Scientist: The target is CheW, a coupling protein in bacterial chemotaxis. Its sequence is: MEILESSKSSTTEILQLVSFIIGNEEYAVNIFYVKEINRLSHITKVPNAPEFIEGVINLRGRIIPVIDLRIKIGLPKKGFDKDSRIIVIEDEDLLVGFLVDAVKEVIRIPKNIIEEPPEIVTSSKTDFISSVGKLEDRLLILIDLKKILSKNEQNKLKEVA

The starting minibinder, 63 residues long, is: PTEAEIIARLKELLRKIKNAKTLEEQRFYAAQFLIVLADAPPENAEFYFRIFKKILAEKAAQQ

The two are predicted to dock like this:
């Protein structure tokens, strides 16, 4: 038996993203993975944790590791302020918070304006960048959540949580 | 924005989530709700987050 897929217009698919700031750049992740966005709360330090792990938070009884994304992308550590946010991401069995400098907005962009990142951007420290979106007045750096953490780092997060 | 404006926006977004007719629309308003919720006073944030989760659970049950 042959299954016929209905003919559909291959029109522009829309990506829905949460955009956020780290340093001087605007990044984005797919809203599908975003569980919560919290203001900075008490982060409990974990002894001997890797440098990129800021600590853990207790989110309604669940212990969630918090990653300082500035450190992960090679920027200097920065103190937190009132605009700092923790973006809680869930994908499969990974539940992690990303500490960012600010969260901006929900953005809807057509997939056809998304480009492969320039080679200057794609280094060994930035291989988690999946694409770049050009908006009228700014550039978005789209992040692939599965590439932010190596497999070894993901295992270390499970030991901390 | 004032606390009253934040709360009004949270209420409006919850209504839009509840009345959303597609999953795409629901997710769009849910992400906006999460961003605005982070600006609310902690006691209000916890209250409205519980309502948010309840609405999402009800919509998931309805498919």
């Amino acid at each position: 038996m042959e299954i016929l897929e209905s003919s559909k217009s291959s029109t522009t698919e829309i990506l829905q993203l949460v955009s956020f700031i780290i340093g001087n750049e605007e990044y984005a992740v797919n809203i599908f993975y975003v569980k919560e966005i919290n203001r900075l709360s008490h982060i409990t330090k974990v002894p001997n944790a890797p440098e990129f792990i800021e600590g853990v938070i207790n989110l309604r009884g669940r212990i969630i590791p918090v990653i300082d994304l500035r450190i992960k992308i090679g920027l200097p550590k920065k103190g937190f302020d009132k605009d700092s946010r923790i973006i809680v991401i869930e994908d499969e069995d990974l539940l992690v918070g990303f500490l960012v400098d600010a969260v901006k907005e929900v953005i809807r962009i057509p997939k056809n304006i998304i480009e492969e990142p320039p080679e200057i951007v794609t280094s060994s420290k930035t291989d988690f960048i999946s694409s770049v979106g050009k908006l009228e007045d700014r550039l978005l750096i789209l992040i692939d959540l599965k590439k932010i953490l190596s497999k070894n780092e993901q295992n270390k997060l499970k030991e901390v949580a | 924005p004032t606390e009253a404006e934040i709360i009004a926006r949270l209420k409006e977004l919850l209504r839009k989530i509840k009345n959303a007719k597609t999953l795409e629309e629901q997710r769009f308003y849910a992400a906006q709700f999460l961003i605005v919720l982070a600006d609310a006073p902690p006691e209000n944030a916890e209250f409205y987050f519980r309502i948010f989760k309840k609405i999402l659970a009800e919509k998931a049950a309805q498919q």

Where does it sit on the target?

Colleague: Every structure and binding outcome here is computed, and none is measured. The site consists mostly of CheW's strands, where nonpolar Ile37, Val103 and Val106 lie among polar residues such as Gln16, Arg39, Arg85 and Arg108. The target's Ile31 and Phe32 add a helical patch. The binder lays its second helix across this surface, with some support from its third.

Scientist: Would ordering Glu25Asn, in the second helix, give me a better binder than I have now?

Colleague: Yes, a better one by prediction. Glu25 has no consistent partner, whereas Asn25 hydrogen bonds to the target's Arg108. The binder's Lys53 also loses a close approach to the target's Arg60, another positive charge. Either change may contribute, and this variant becomes the running best.

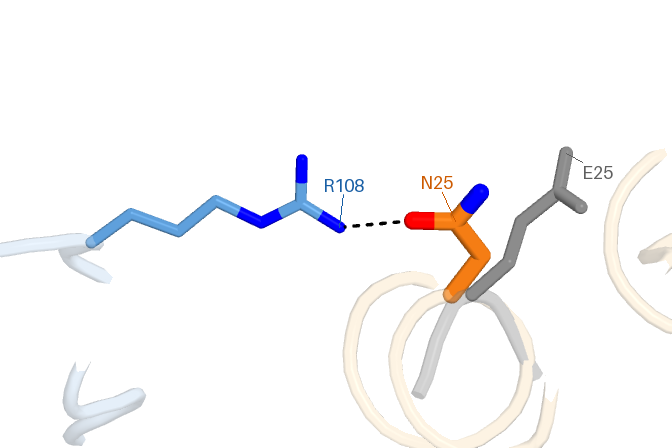
Glu25Asn beside CheW's Arg108, with the old side chain in gray, the new one in orange and the target residue in blue. These views use one predicted model apiece and draw its polar contacts as dashes; the text goes by what most predictions agree on, which may be fewer bonds.

Scientist: Is Glu24His, next door, favourable or unfavourable for binding?

Colleague: Strongly unfavourable, the prediction says. Glu24 has a backbone hydrogen bond with the target's Gln16, and with histidine the binder cannot be placed reliably. Such a bond need not depend on the side chain, so the contacts leave this loss unexplained.

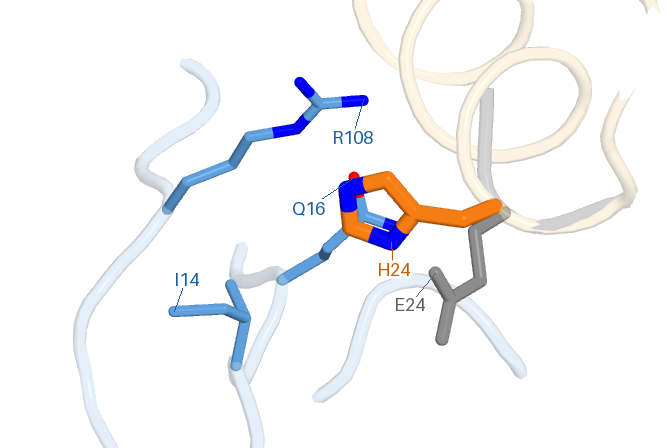
Glu24His laid onto the earlier pose, with CheW's Ile14, Gln16 and Arg108.

Scientist: What happens to affinity when Phe28Asp is introduced?

Colleague: Predicted affinity holds about steady. Phe28, in the second helix, rests against the target's Gln16, Val106 and Arg108, while Asp28 makes no lasting contact. The binder adopts a different pose, however, so this does not show that aspartate can do the ring's job. The running best keeps Phe28.

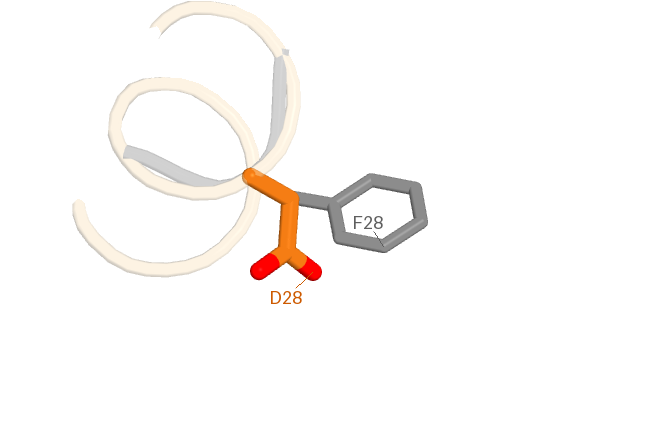
Phe28Asp, with the old binder laid onto the new pose and no target residue near enough to draw.

Scientist: Does Asn25Ala push affinity up or down?

Colleague: Down, as modelled. Alanine's methyl group cannot form the hydrogen bond to the target's Arg108, and the binder changes pose. That suggests the amide helps hold the helix in position, and Asn25 stays.

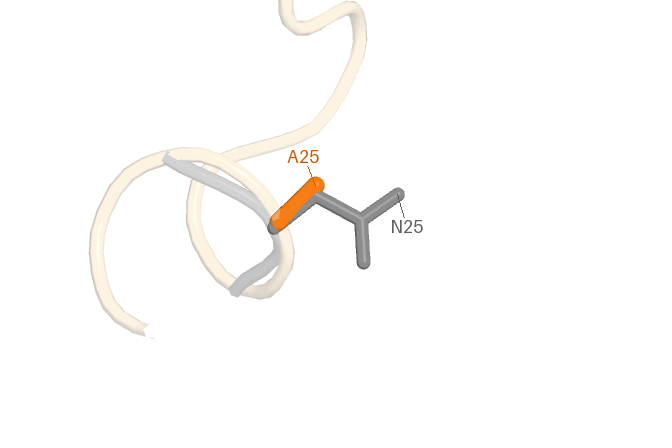
Asn25Ala, with the old binder laid onto the new pose and no target residue close enough to show.

Scientist: Where does Arg27Met/Phe28Ile land relative to the running best?

Colleague: Far below it in the predictions, with no dependable placement. In the running best, Arg27 leans from the second helix onto the target's Ile31 and Phe32, while Phe28 covers the strands. This step removes both a charge and an aromatic ring, so it cannot tell us which matters.

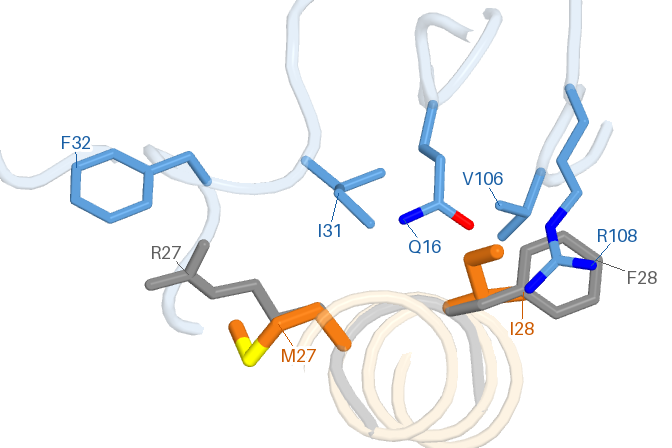
Arg27Met/Phe28Ile laid onto the earlier pose, with CheW's Gln16, Ile31, Phe32, Val106 and Arg108.

Scientist: Would Arg27Lys help or hurt the interaction?

Colleague: It is expected to hurt. Lysine keeps the charge and the contact with the target's Ile31 but loses Phe32, perhaps because arginine's flat guanidinium group suits an aromatic neighbour better. The binder's Lys53 also comes near the target's Lys35, which may add repulsion.

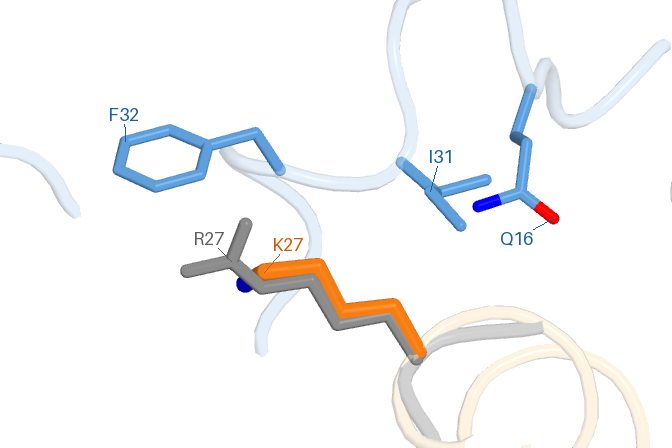
Arg27Lys with CheW's Gln16, Ile31 and Phe32.

Scientist: Would Arg27Val give me a better binder?

Colleague: No, a far worse one by prediction, and its position on CheW is uncertain. Valine is nonpolar like the target's Ile31 and Phe32, but is probably too short to reach them as arginine does. Branching next to the backbone also tends to destabilise helices.

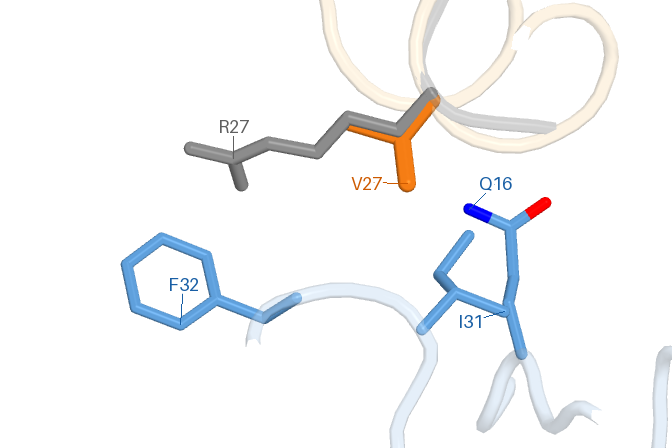
Arg27Val laid onto the earlier pose, with CheW's Gln16, Ile31 and Phe32.

Scientist: Tell me whether Ile35Phe is favourable or unfavourable.

Colleague: It is computed to be very unfavourable. Ile35, further along the second helix, fits against the target's Val103 and Glu105, and the variant has no convincing bound arrangement. Both side chains are hydrophobic, so the likely problem is a ring too bulky for the space.

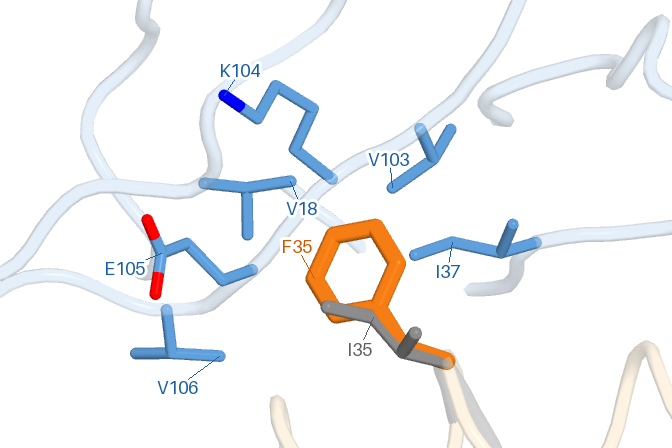
Ile35Phe laid onto the earlier pose, with CheW's Val18, Ile37, Val103, Lys104, Glu105 and Val106.

Scientist: What does Glu24Phe do to affinity?

Colleague: Predicted affinity rises sharply. The backbone hydrogen bond with the target's Gln16 remains, and the ring now lies against Ile14, Gln16 and Arg108 of CheW. It probably buries surface that glutamate leaves open, including the carbon-rich parts of polar side chains. Histidine, smaller and more polar, apparently cannot do the same. The running best now carries Phe24 and Asn25.

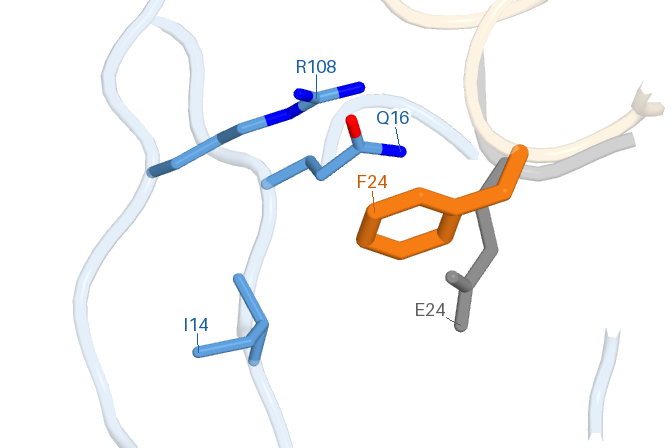
Glu24Phe with CheW's Ile14, Gln16 and Arg108.

Scientist: In your opinion, does Ala38Glu move affinity up or down?

Colleague: Far down, as modelled, leaving no trustworthy pose. Ala38, near the end of the second helix, sits against the target's Ile37 and has a backbone hydrogen bond with its Arg39. An acid might seem attractive beside that arginine, but there is probably too little room where the chains approach so closely.

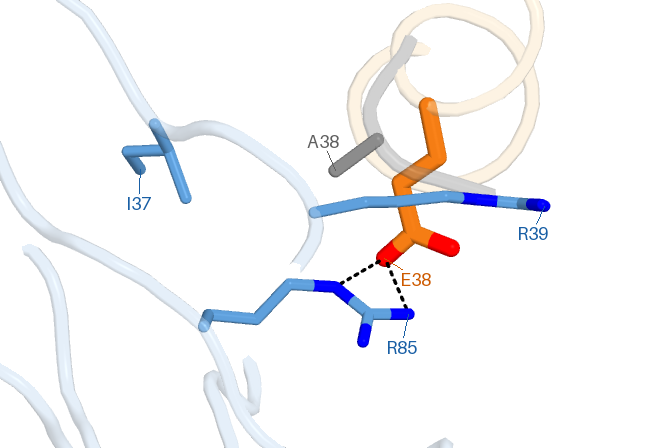
Ala38Glu with CheW's Ile37, Arg39 and Arg85.

Scientist: Where does Asn25Gln land against the running best?

Colleague: Far below it, by prediction. Glutamine offers the same amide that Asn25 presents to the target's Arg108, yet the binder can no longer be placed with confidence. The extra methylene may misplace that group, which would make length as important as chemistry here.

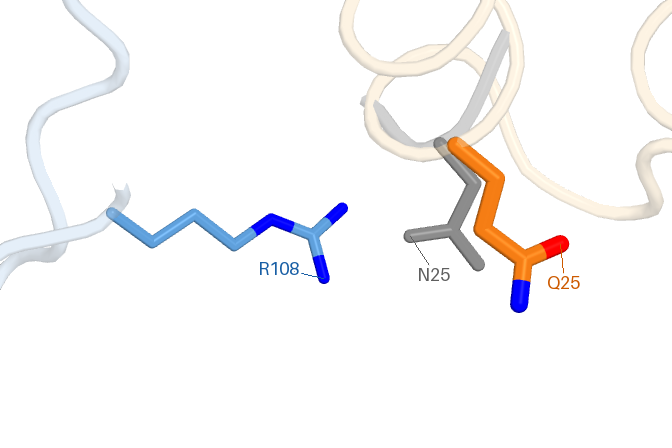
Asn25Gln laid onto the earlier pose, with CheW's Arg108.

Scientist: Would Leu34Arg help or hurt?

Colleague: It is predicted to hurt badly. Leu34, in the second helix, nestles against the target's Glu36 and Ile37. Arginine could in principle pair with that glutamate, but no reliable complex emerges. The position seems to need nonpolar packing, which a long, charged side chain would disturb.

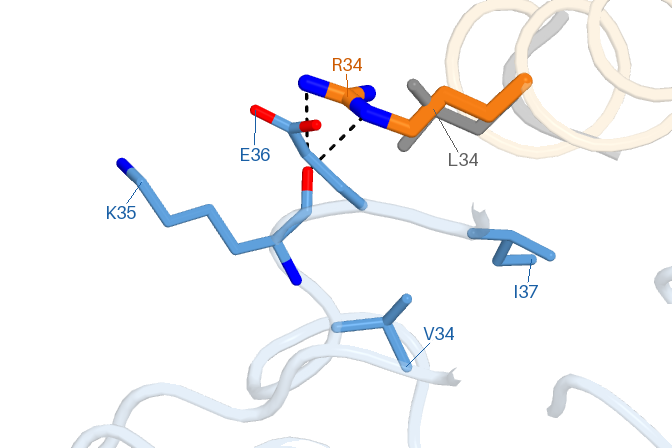
Leu34Arg with CheW's Val34, Lys35, Glu36 and Ile37.

Scientist: Would ordering Phe28Ile on its own get me a better binder?

Colleague: No, the prediction is a much worse one, with its placement unresolved. Isoleucine presumably cannot span the target's Gln16, Val106 and Arg108 as the broad ring does. This mutation could account for the Arg27Met/Phe28Ile result, although the background now differs and methionine remains untested alone.

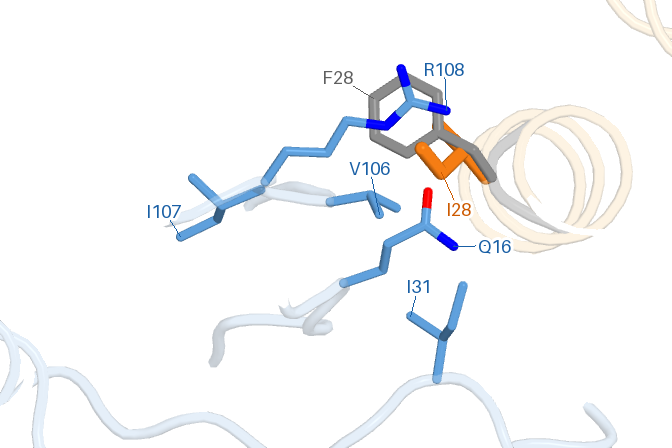
Phe28Ile laid onto the earlier pose, with CheW's Gln16, Ile31, Val106, Ile107 and Arg108.

Scientist: Is Ile35Val favourable or unfavourable?

Colleague: Highly unfavourable in the predictions. In the running best, Ile35 touches the target's Ile37, Val103 and Glu105, and trimming one carbon leaves the pose in doubt. Since the larger phenylalanine also fares poorly, I infer a closely fitted spot.

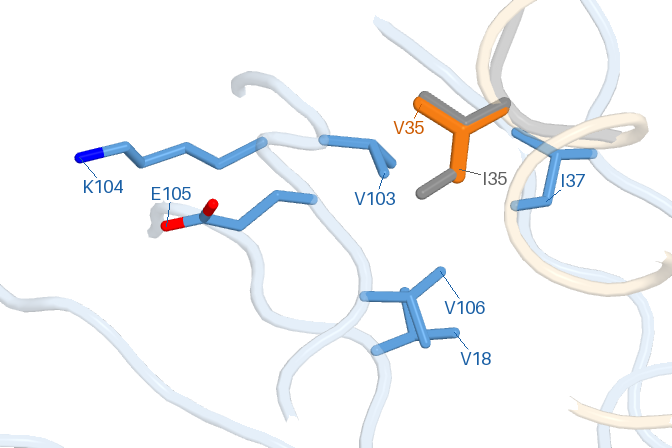
Ile35Val laid onto the earlier pose, with CheW's Val18, Ile37, Val103, Lys104, Glu105 and Val106.

Scientist: What happens to affinity with Arg27Thr/Asp39Gln?

Colleague: Computed affinity falls steeply, and no clear binding arrangement remains. Arg27 had the target's Phe32 as its partner. Asp39, ending the second helix, had a salt bridge to the target's Arg85 and a backbone hydrogen bond with its Arg39. Threonine is short and glutamine cannot form a salt bridge, so either or both could be responsible.

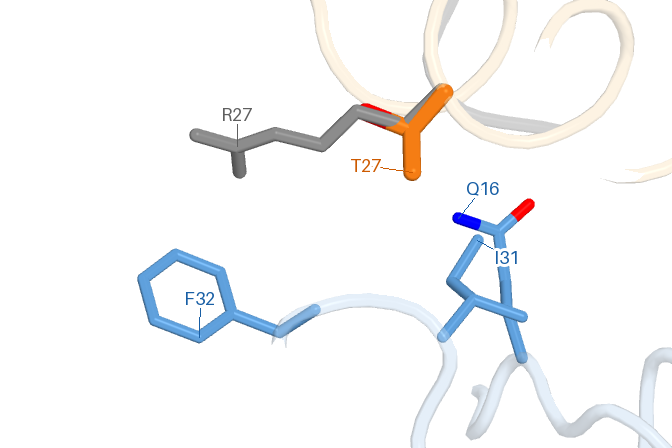
Arg27Thr laid onto the earlier pose, with CheW's Gln16, Ile31 and Phe32.

Scientist: Does Leu37Asn/Pro41Glu push affinity up or down?

Colleague: Up, as modelled. Binder position 37, in the second helix, makes no consistent contact as either leucine or asparagine. In the following loop, Glu41 just grazes the target's Arg39, where Pro41 had no stable partner. The binder's Ala38 also gains contact with the target's Asn38. Charge attraction or a more adaptable loop might help, but this step isolates neither mutation. Both join the running best.

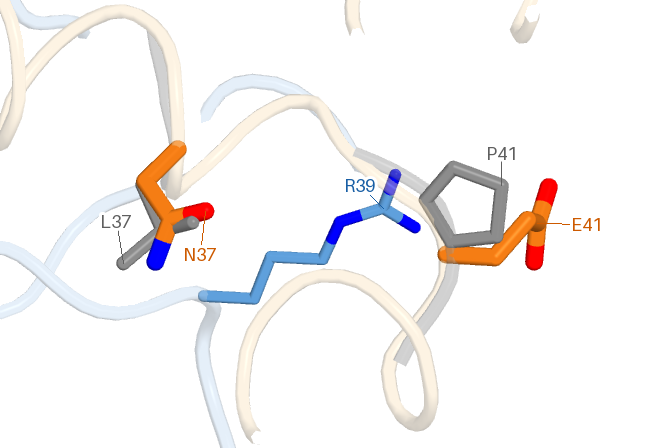
Leu37Asn/Pro41Glu with CheW's Arg39.

Scientist: Where does Arg27Leu land relative to that design?

Colleague: Far below it, by prediction. Arg27 lies against the target's Phe32, and with leucine the binder finds no assured position. Given the lysine and valine results too, neither positive charge nor hydrophobicity seems sufficient. Arginine's reach and flat tip may be what counts.

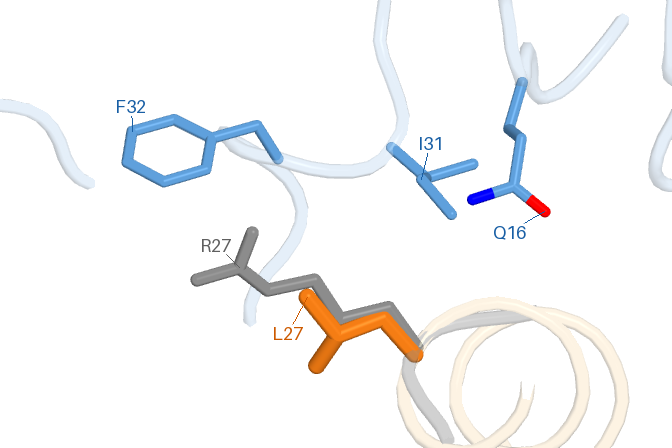
Arg27Leu laid onto the earlier pose, with CheW's Gln16, Ile31 and Phe32.

Scientist: Would Phe28Leu help or hurt the interaction?

Colleague: It is expected to hurt a great deal. The pose changes, and Leu28 keeps none of the ring's contacts with the target's Gln16, Val106 and Arg108. The original pose seems to depend on phenylalanine, though the contacts do not explain why aspartate's altered pose held level in the earlier background.

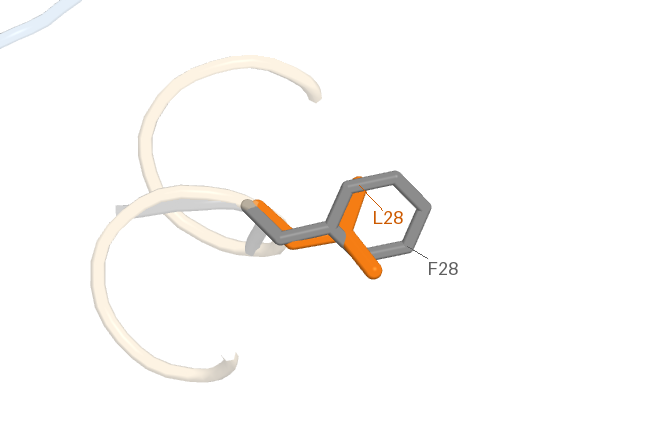
Phe28Leu, with the old binder laid onto the new pose and no target residue near enough to draw.

Scientist: Which design is best overall?

Colleague: The one carrying Glu24Phe/Glu25Asn/Leu37Asn/Pro41Glu. It is predicted to bind far better than the start, with a confidently modelled interface. Its sequence is: PTEAEIIARLKELLRKIKNAKTLFNQRFYAAQFLIVNADAEPENAEFYFRIFKKILAEKAAQQ

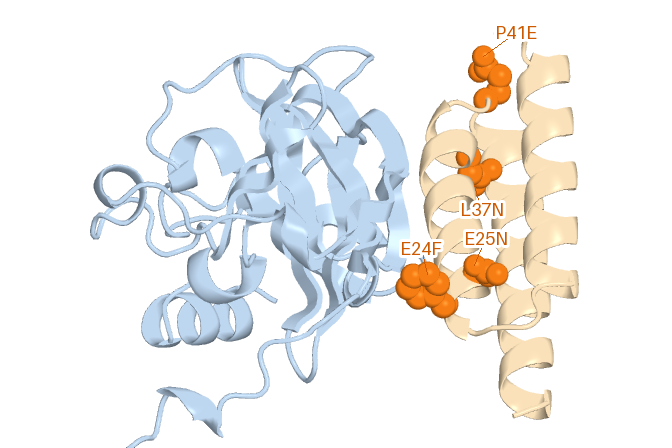
The whole final complex, with CheW in pale blue, the binder in pale orange and the side chains that differ from the start as orange spheres.

Scientist: So what does this target want from a binder?

Colleague: The predictions favour a helix with closely fitted side chains lying across CheW's strands. At one end, the aromatic Phe24 and Phe28 cover the target surface formed by Ile14, Gln16, Val106 and Arg108. The short amide of Asn25 bonds to the target's Arg108, and Arg27 reaches the target's Phe32.

In the middle, the binder's Ala31 and Gln32 meet the target's Val106, though neither is varied here. Aliphatic Leu34 and Ile35 fit against the target's Glu36, Ile37, Val103 and Glu105, while Phe49, also unvaried, supports them from the third helix. At the far end, the favoured design has a small Ala38, backbone hydrogen bonds to the target's Arg39, and an acidic Asp39 facing the target's Arg85. Asn37 and Glu41 in the binder are favoured as a pair.

The predictions argue against histidine at binder position 24, arginine at 34, glutamate at 38 and aliphatic replacements at 27 or 28. They also warn against assuming that a similar side chain will do: Asn25Gln, Arg27Lys and Ile35Val all preserve the chemistry, and all lower the expected affinity.